# Side-chain changes in a nanobody designed against a Balneolaceae DUF5655 protein

The target was a DUF5655 domain-containing protein from Balneolaceae, possibly a single domain of it: MGTNEEALSTAIQKLRNNLSDIARVQEWADFMGYEDPKTFGEKFHQHYNVRPHRAMVYIRLKSVARYLRDPEDYSNHHIARVHSFPGEKALNNFTNYHTGYCPTDLKTMPEEQVHALLEKLGSKIRE

The starting nanobody, numbered sequentially rather than by an antibody scheme: QVQLQESGGGLVQAGGSLRLSCAASGTDSDFDEMGWYRQAPGKERELVAGISYFGRTKYADSVKSRFTISRDNAKNTVYLQMNSLKPEDTAVYYCAARDFLISTEYYWGQGTQVTVSS

Predicted starting complex, target first:
Amino acid sequence: MGTNEEALSTAIQKLRNNLSDIARVQEWADFMGYEDPKTFGEKFHQHYNVRPHRAMVYIRLKSVARYLRDPEDYSNHHIARVHSFPGEKALNNFTNYHTGYCPTDLKTMPEEQVHALLEKLGSKIRE
Amino acid sequence: QVQLQESGGGLVQAGGSLRLSCAASGTDSDFDEMGWYRQAPGKERELVAGISYFGRTKYADSVKSRFTISRDNAKNTVYLQMNSLKPEDTAVYYCAARDFLISTEYYWGQGTQVTVSS
């Protein structure tokens, strides 16, 4: 019990593949087989030098940006659903809070601007 | 520990083609940038081609229209198709990748030799 912990090197892929089911660090820890999310968070930080909640923001935002810019032209309702947002308003609040831009802006801006936002966020997360 | 492993280098006659591959191991990260650099003897390492996570490419002027970079995000692999090769393309080709979540520094492969004979 509580000894079926997955290697930390798989943690990012685990989140990326389960973004619709993992909204909080506790749930991420559960998917990695940790009984105690504090233990997961400490080991995650030791392994990556980034706190797990901050890494989660980066990973989720990058996926949201990819969906927004996908030629399939997913609706914001769909994007919110697959990223564990309760609705489009929560998705909008998330993008605005972390980037200063709404989903429409992230969809339409030049790619080099999205790339620069991700680089800036990555730098902030590692501080 | 992230490792980048290049393959596909070799000796080729001028006008020929080669396809380089670079596979990442030791990580499950989606790299924000992947690319190819080259270094000829006595010269500085220079960018050949880069590709972003979203698919935008860039090329050195000396290789544009002849070289094509692509990536397979599911495999963490980047490719360089090199056509119409010239003797001046002779160099060691290095794979490079960067993950903004983890580091500001590039990860580098060990390099693969490309030699174009006239």
């Amino acid at each position: 019990m509580g000894t079926n912990e997955e290697a930390l090197s798989t943690a990012i892929q685990k989140l990326r593949n389960n973004l619709s089911d993992i909204a909080r660090v506790q749930e991420w820890a559960d998917f990695m087989g940790y009984e105690d999310p504090k233990t997961f968070g400490e080991k995650f930080h030791q392994h990556y030098n980034v706190r797990p909640h901050r890494a989660m923001v980066y990973i989720r935002l990058k996926s949201v940006a990819r969906y927004l810019r996908d030629p399939e032209d997913y609706s914001n309702h769909h994007i919110a659903r697959v990223h564990s947002f309760p609705g489009e308003k929560a998705l909008n609040n998330f993008t605005n809070y972390h980037t200063g831009y709404c989903p429409t802006d992230l969809k339409t801006m030049p790619e080099e601007q999205v790339h620069a936002l991700l680089e800036k966020l990555g730098s902030k997360i590692r501080e | 520990q992230v490792q980048l492993q290049e393959s596909g280098g070799g000796l080729v006659q001028a006008g020929g083609s080669l396809r380089l591959s670079c596979a990442a191991s030791g990580t499950d990260s989606d790299f924000d940038e992947m690319g190819w650099y080259r270094q000829a003897p006595g010269k500085e390492r220079e960018l050949v081609a880069g590709i972003s996570y979203f698919g935008r490419t860039k090329y050195a002027d000396s290789v544009k229209s002849r070289f094509t970079i692509s990536r397979d995000n599911a495999k963490n692999t980047v490719y360089l198709q090199m056509n119409s090769l010239k003797p001046e393309d002779t160099a060691v080709y290095y794979c490079a990748a960067r993950d903004f979540l983890i580091s500001t520094e590039y990860y580098w492969g060990q390099g693969t030799q490309v030699t174009v004979s006239s």

None of these binders was made or assayed; all structures and effects on binding are computed predictions.

Step 1. The change D32E lengthened a CDR1 aspartate that hydrogen-bonded to the target's Tyr58 and formed a salt bridge with its Lys62. Predicted affinity was essentially unchanged, and the starting design remained the parent sequence. Glu32 kept both bonds and packed against both partners, while the binder's Asp30 lost its packing on target Arg16. Either acid could apparently serve here.

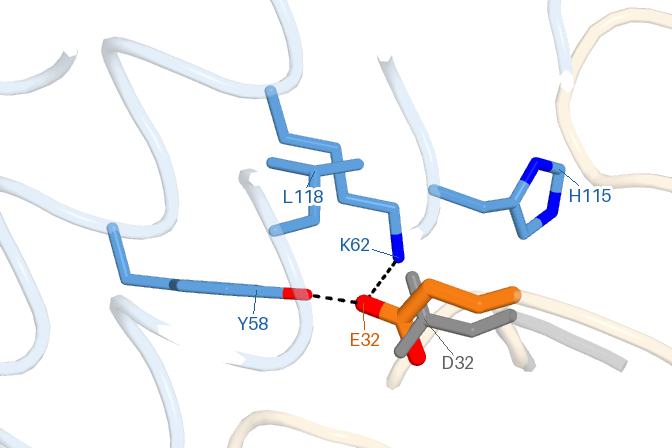
D32E beside target Tyr58, Lys62, His115 and Leu118, with the old side chain in gray, the new one in orange and target residues in blue. These views use one predicted model apiece and draw its polar contacts as dashes; the discussion ignores those that don't recur across predictions.

Step 2. In CDR3, S103P replaced a serine that only grazed the target's Arg126. The change made no appreciable difference to predicted binding and was not kept. Pro103 packed against Arg126, but this contact at the edge of the site seemed to add little.

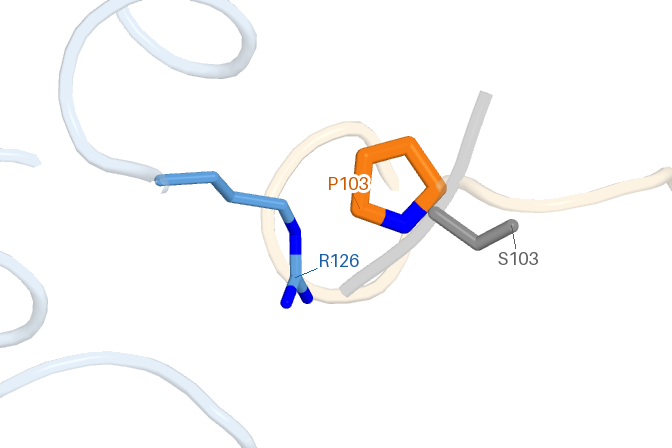
S103P beside target Arg126.

Step 3. D28I removed a CDR1 carboxylate. Asp28 had lain against target Ile12 and Gln13, hydrogen-bonding to the Gln13 backbone and, through its own backbone, to Arg16. Predicted affinity stayed about level, and the parent sequence was retained. Ile28 made only glancing contact with Ile12, but the binder's Ser29 picked up hydrogen bonds to Gln13 and Arg16, which may have compensated.

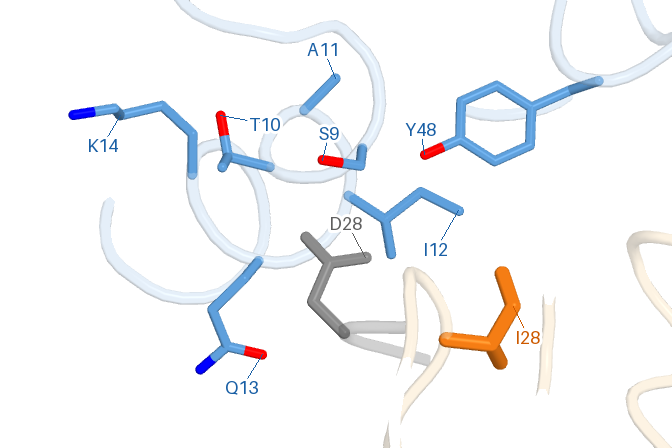
D28I with target Ser9 through Lys14 and Tyr48.

Step 4. The CDR2 residue changed by F54K had packed among the target's Ala65, Arg66, Glu111, Val114 and Leu118. Lysine was predicted to impair binding severely and was discarded. No reliable complex emerged, so its contacts could not be read. A flexible, charged chain was probably a poor substitute for a ring covering nonpolar helix surface, especially next to the positive Arg66.

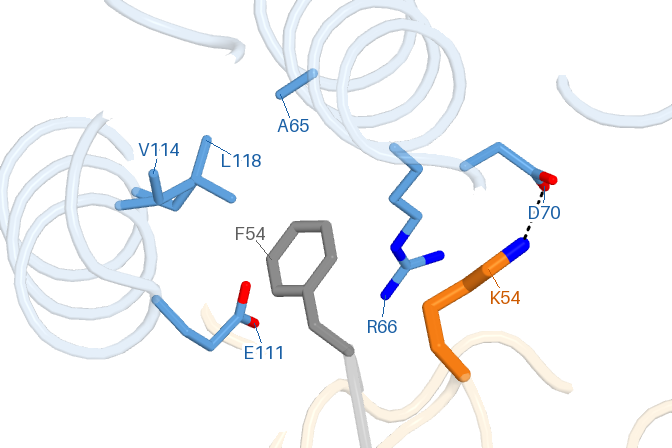
F54K among target Ala65, Arg66, Asp70, Glu111, Val114 and Leu118.

Step 5. S29T and D30Y in CDR1 were combined with F54L in CDR2. Ser29 had brushed target Arg16, Asp30 had formed a salt bridge with it and a backbone hydrogen bond to Lys62, and Phe54 had covered the patch around Val114. Predicted affinity was much lower, and the set was dropped. The binder could not be placed with confidence. Losing the acid or the ring could have been responsible, but the effects could not be separated.

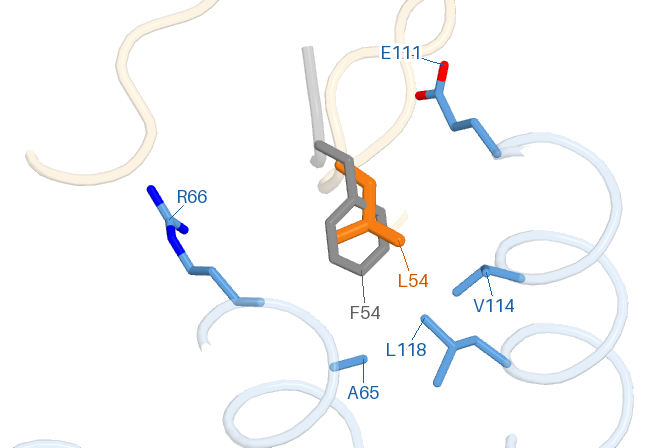
F54L among target Ala65, Arg66, Glu111, Val114 and Leu118.

Step 6. D30Y was next paired with F31Y in CDR1 and Y53M in CDR2. Asp30 had held the salt bridge to target Arg16, Phe31 had scarcely reached Lys62, and Tyr53 had packed on Lys62 and Arg66 while hydrogen-bonding to the latter. The trio was predicted to impair binding and was not adopted. Tyr30 lay against both arginines and hydrogen-bonded to Arg66, Tyr31 remained marginal, and Met53 kept only the packing. The missing Arg16 salt bridge was one plausible cost.

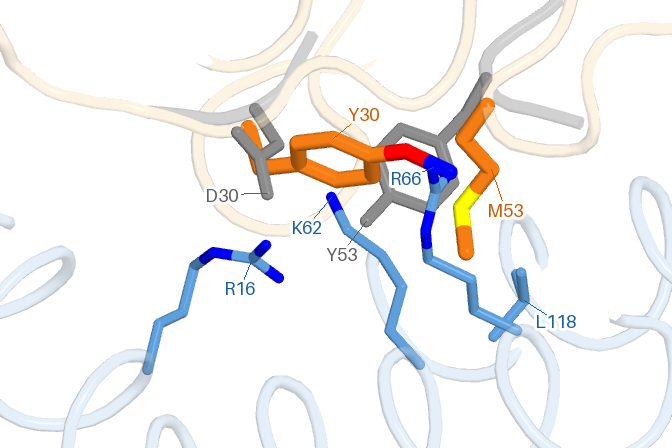
D30Y and Y53M with target Arg16, Lys62, Arg66 and Leu118.

Step 7. T104D put an acid in CDR3, where threonine had made only faint contact with the target's Arg126. Predicted affinity was higher, and the variant became the parent sequence. Asp104 formed a salt bridge with Arg126. Since nothing else was changed, the gain most likely came from giving this nearby positive charge a partner.

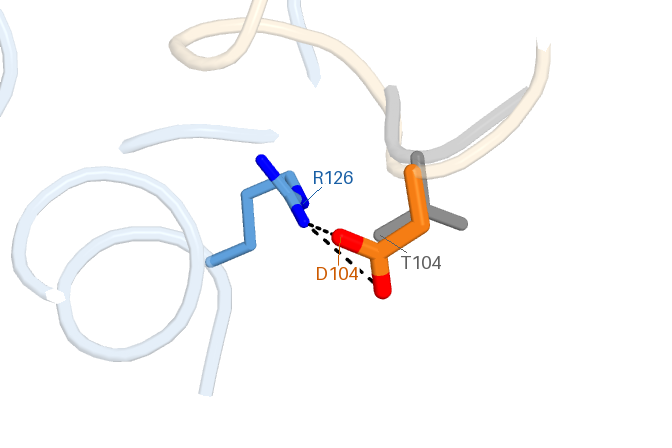
T104D beside target Arg126.

Step 8. D32T, Y53F and F100Y altered one residue in each CDR. Asp32 had bonded to target Tyr58 and Lys62, and Tyr53 to Arg66. Phe100 had packed on Tyr58, His115, Leu118 and Glu119, with a backbone hydrogen bond to Arg126. Together the changes were predicted to improve binding, and all entered the parent sequence. Thr32 hydrogen-bonded to Tyr58 and Lys62 and touched His115, while Phe53 still packed on Lys62 and Arg66. Tyr100 gave up His115 but added a backbone hydrogen bond to Tyr58. The binder's Asp99 also bonded to Tyr58, and its Arg98 lost a salt bridge to Glu119. The richer network around Tyr58 may have helped, though no single change could be credited.

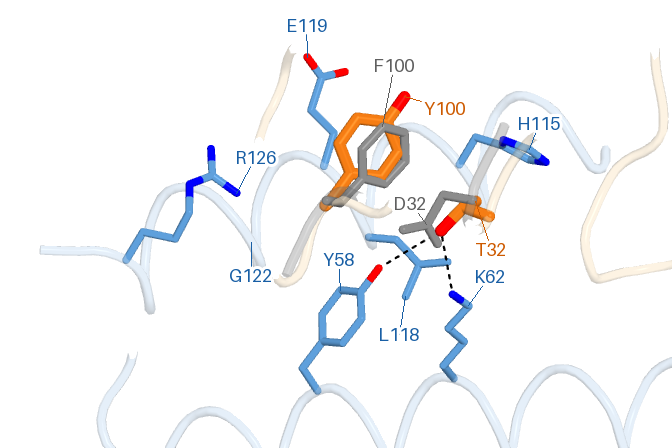
F100Y and D32T with target Tyr58, Lys62, His115, Leu118, Glu119 and Arg126.

Step 9. Asp99, the CDR3 residue replaced in D99P, had packed against and hydrogen-bonded to target Tyr58 and formed a salt bridge with Lys62. Predicted affinity fell steeply, so the aspartate stayed. Modelling gave no dependable binding position. Proline could supply neither side-chain bond, and its rigid backbone may also have distorted the loop.

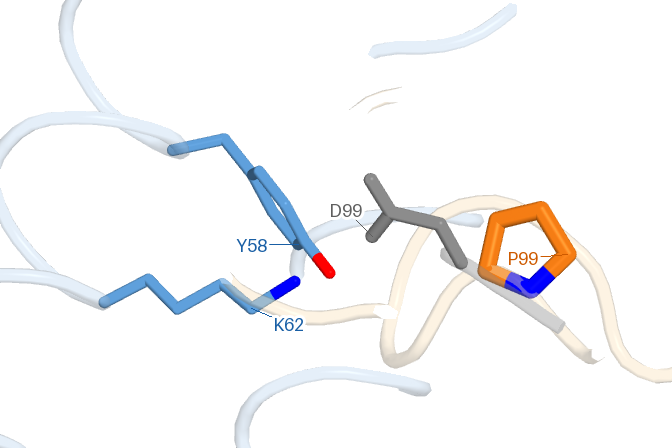
D99P overlaid on the parent's pose, with target Tyr58 and Lys62.

Step 10. D28T returned to CDR1, where Asp28 now packed on target Thr10, Ile12 and Gln13 and hydrogen-bonded to the backbone at Ser9, Ile12 and Gln13. The change was predicted to impair binding greatly and was rejected. Thr28 kept only a light touch on Ile12, and the binder's Gly26 and Thr32 lost hydrogen bonds to His47 and Lys62, respectively. Since isoleucine had been tolerated in step 3, the role of Asp28 may have depended on the surrounding loop. The contacts did not fully explain the size of the loss.

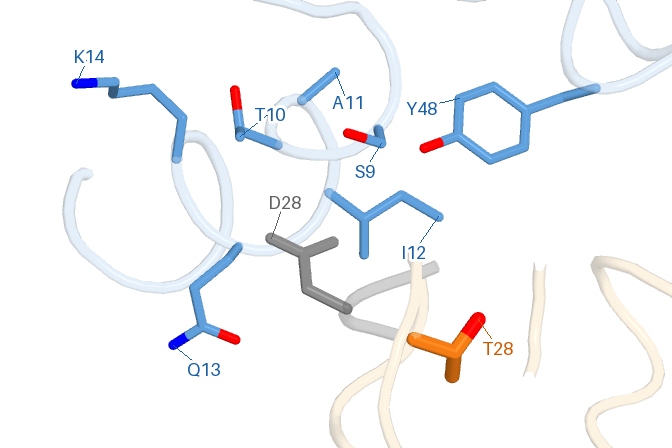
D28T with target Ser9 through Lys14 and Tyr48.

Step 11. Y100W, L101W and S103T all fell in CDR3. Tyr100 had rested on target Tyr58, Leu118 and Glu119, Leu101 had nestled among Ile12, Ala55, Tyr58 and Ile59, and Ser103 had just reached Arg126. The variant had far lower predicted affinity and was set aside. It yielded no trustworthy complex. Two adjacent tryptophans may have been too bulky for the space, although neither was tried alone.

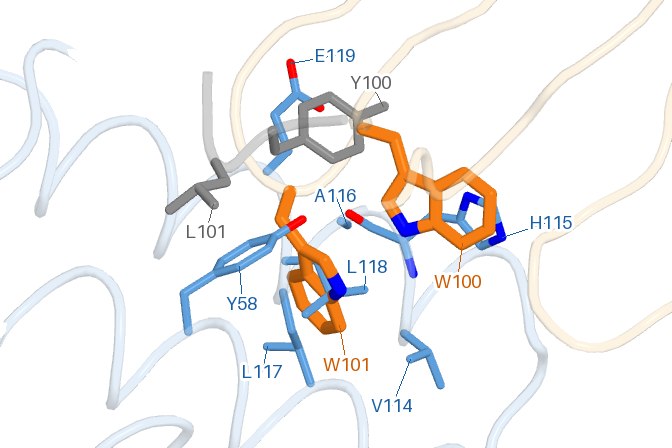
L101W and Y100W overlaid on the parent's pose, with target Tyr58 and Val114 through Glu119.

Step 12. D28I was combined with R56S in CDR2 and Y100F in CDR3. Asp28 had gripped the target backbone near Ile12, Arg56 had packed on Glu111 and paired with Glu112, and Tyr100 had contacted Tyr58, Leu118, Glu119 and Arg126. Predicted affinity was lower, and the parent sequence stood. Ile28 only skimmed Ser9 and Gln13, Ser56 hydrogen-bonded to Glu111, and Phe100 retained just Glu119 and Arg126. The binder's Thr32 also lost its bond to Tyr58. Looser contact at CDR1 and around Tyr58 could account for the decline, but the cause was not isolated.

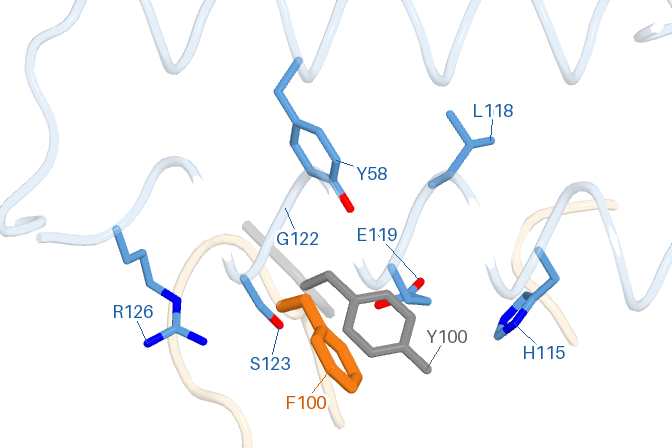
Y100F with target Tyr58, His115, Leu118, Glu119 and Arg126.

Step 13. D28Y and E33L in CDR1 accompanied I102Y in CDR3. Asp28 had bonded to the target backbone, Glu33 had packed on and hydrogen-bonded to His115, and Ile102 had lain at the fringe of Tyr48 and Arg126. This combination was predicted to impair binding heavily and was not carried forward. Its placement on the target was uncertain. Removing two hydrogen-bonding acids while adding bulk was a possible reason.

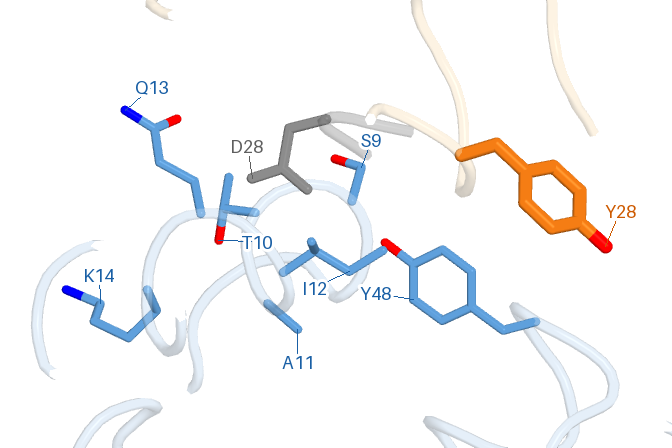
D28Y overlaid on the parent's pose, with target Ser9 through Lys14 and Tyr48.

Step 14. D30E added one methylene group to the CDR1 acid that paired with target Arg16 and bonded through its backbone to Lys62. Predicted affinity hardly moved, and Asp30 was retained. Glu30 reproduced the same contacts, while the binder's Asp28 exchanged its bond to Ser9 for bonds to Ala11 and Tyr48. Charge appeared to matter more than length at position 30.

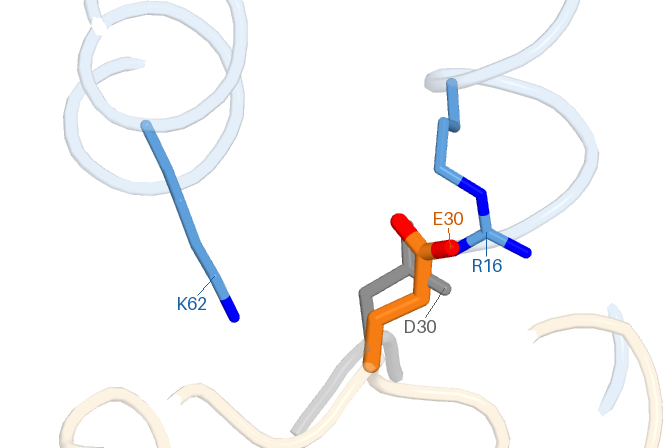
D30E with target Arg16 and Lys62.

Step 15. S29V in CDR1 was joined by S52T and R56S in CDR2. Ser29 had grazed target Ile12, Ser52 had hydrogen-bonded to Glu111, and Arg56 had contacted Glu111 and formed a salt bridge with Glu112. The set was predicted to improve binding and became the parent sequence. Val29 had no lasting target contact. Thr52 kept the Glu111 bond and added packing on His115, and Ser56 also bonded to Glu111. In CDR1, Asp28 gained a salt bridge to target Arg16, and Phe31 packed against that arginine. Either the paired hydroxyls or the rearranged CDR1 contacts may have helped; R56S had also appeared in step 12, so it was no guarantee of a gain.

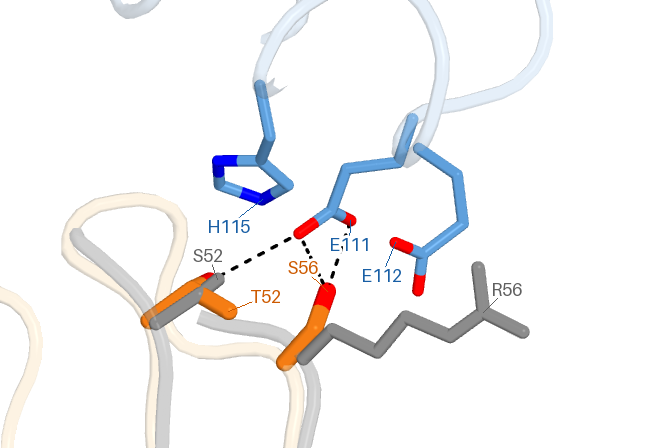
S52T and R56S with target Glu111, Glu112 and His115.

Step 16. D30W replaced a CDR1 aspartate that by now formed salt bridges with both Arg16 and Arg66 of the target. Predicted affinity dropped sharply, and the change was discarded. Trp30 packed against both arginines but could not balance their charge, and the binder's Tyr100 lost its packing on Tyr58 and Leu118. Read alongside the tyrosine and glutamate variants, this suggested that position 30 needed an acid.

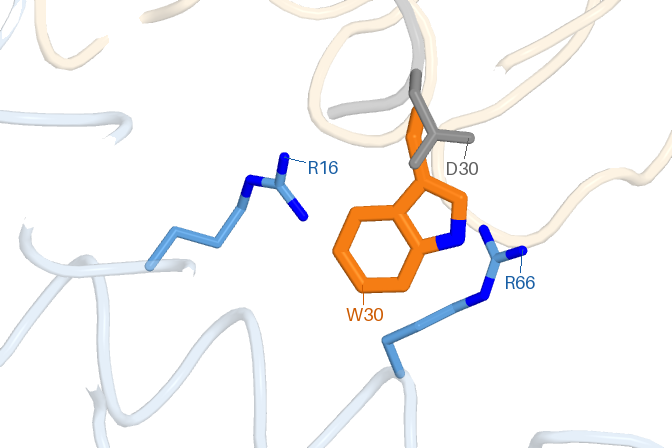
D30W with target Arg16 and Arg66.

Step 17. E33D in CDR1 was made with F54Y and S56R in CDR2. Glu33 had hydrogen-bonded to target His115 and Ser56 to Glu111, while Phe54 had packed on Ala65, Arg66, Arg69, Glu111, Val114 and His115. These changes were predicted to impair binding and were not kept. Asp33 preserved the His115 bond. Tyr54 hydrogen-bonded to Arg69 but packed only on Arg66 and Arg69, Arg56 found no stable partner, and Thr52 lost its hold on Glu111 and His115. CDR2 seemed to have slipped from its seat, though which change caused this was unresolved.

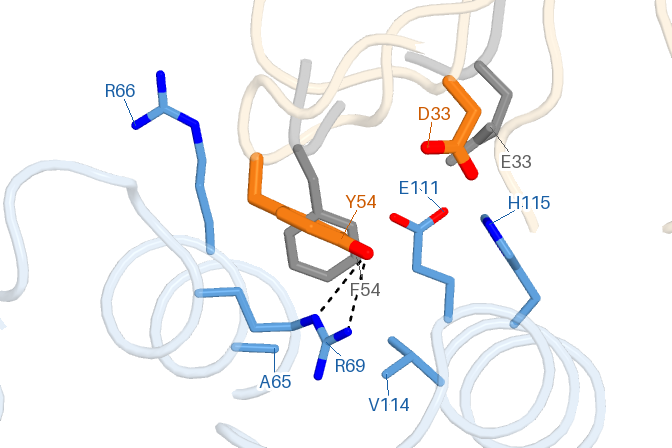
F54Y and E33D with target Ala65, Arg66, Arg69, Glu111, Val114 and His115.

The best design was the one from step 15, carrying S29V, D32T, S52T, Y53F, R56S, F100Y and T104D. Its interface was modelled with confidence, and its predicted affinity was much higher than that of the starting nanobody.

Its sequence: QVQLQESGGGLVQAGGSLRLSCAASGTDVDFTEMGWYRQAPGKERELVAGITFFGSTKYADSVKSRFTISRDNAKNTVYLQMNSLKPEDTAVYYCAARDYLISDEYYWGQGTQVTVSS

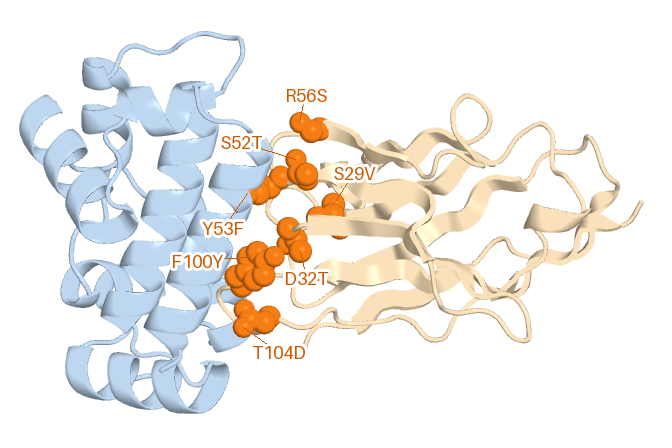
The final complex, with the target in pale blue, the binder in pale orange and side chains that differ from the start as orange spheres.

The predictions favored acids facing the target's positive charges: Asp or Glu at binder position 30 for Arg16, with Asp30 also reaching Arg66, Asp99 for Lys62, and Asp104 for Arg126. The last was the only single change predicted to improve binding. Asp28 was also worth keeping, although its partners and importance varied with the parent sequence.

The favored nonpolar core consisted of Phe53 and Phe54 on the target surface spanning Ala65, Arg66, Val114, His115 and Leu118, Tyr100 against Tyr58, Leu118 and Glu119, and Leu101 among Ile12, Ala55, Tyr58 and Ile59. Beside it, Glu33 bonded to His115, and the small hydroxyl side chains of Thr52 and Ser56 bonded to Glu111, though these positions were changed only in groups.

The predictions argued most clearly against lysine at binder position 54, proline at 99, tryptophan at 30 and threonine at 28. Groups that placed bulky aromatics at 30, or tryptophans at 100 and 101, also fared poorly. Overall, the models favored matched charges around a closely fitting core over added bulk.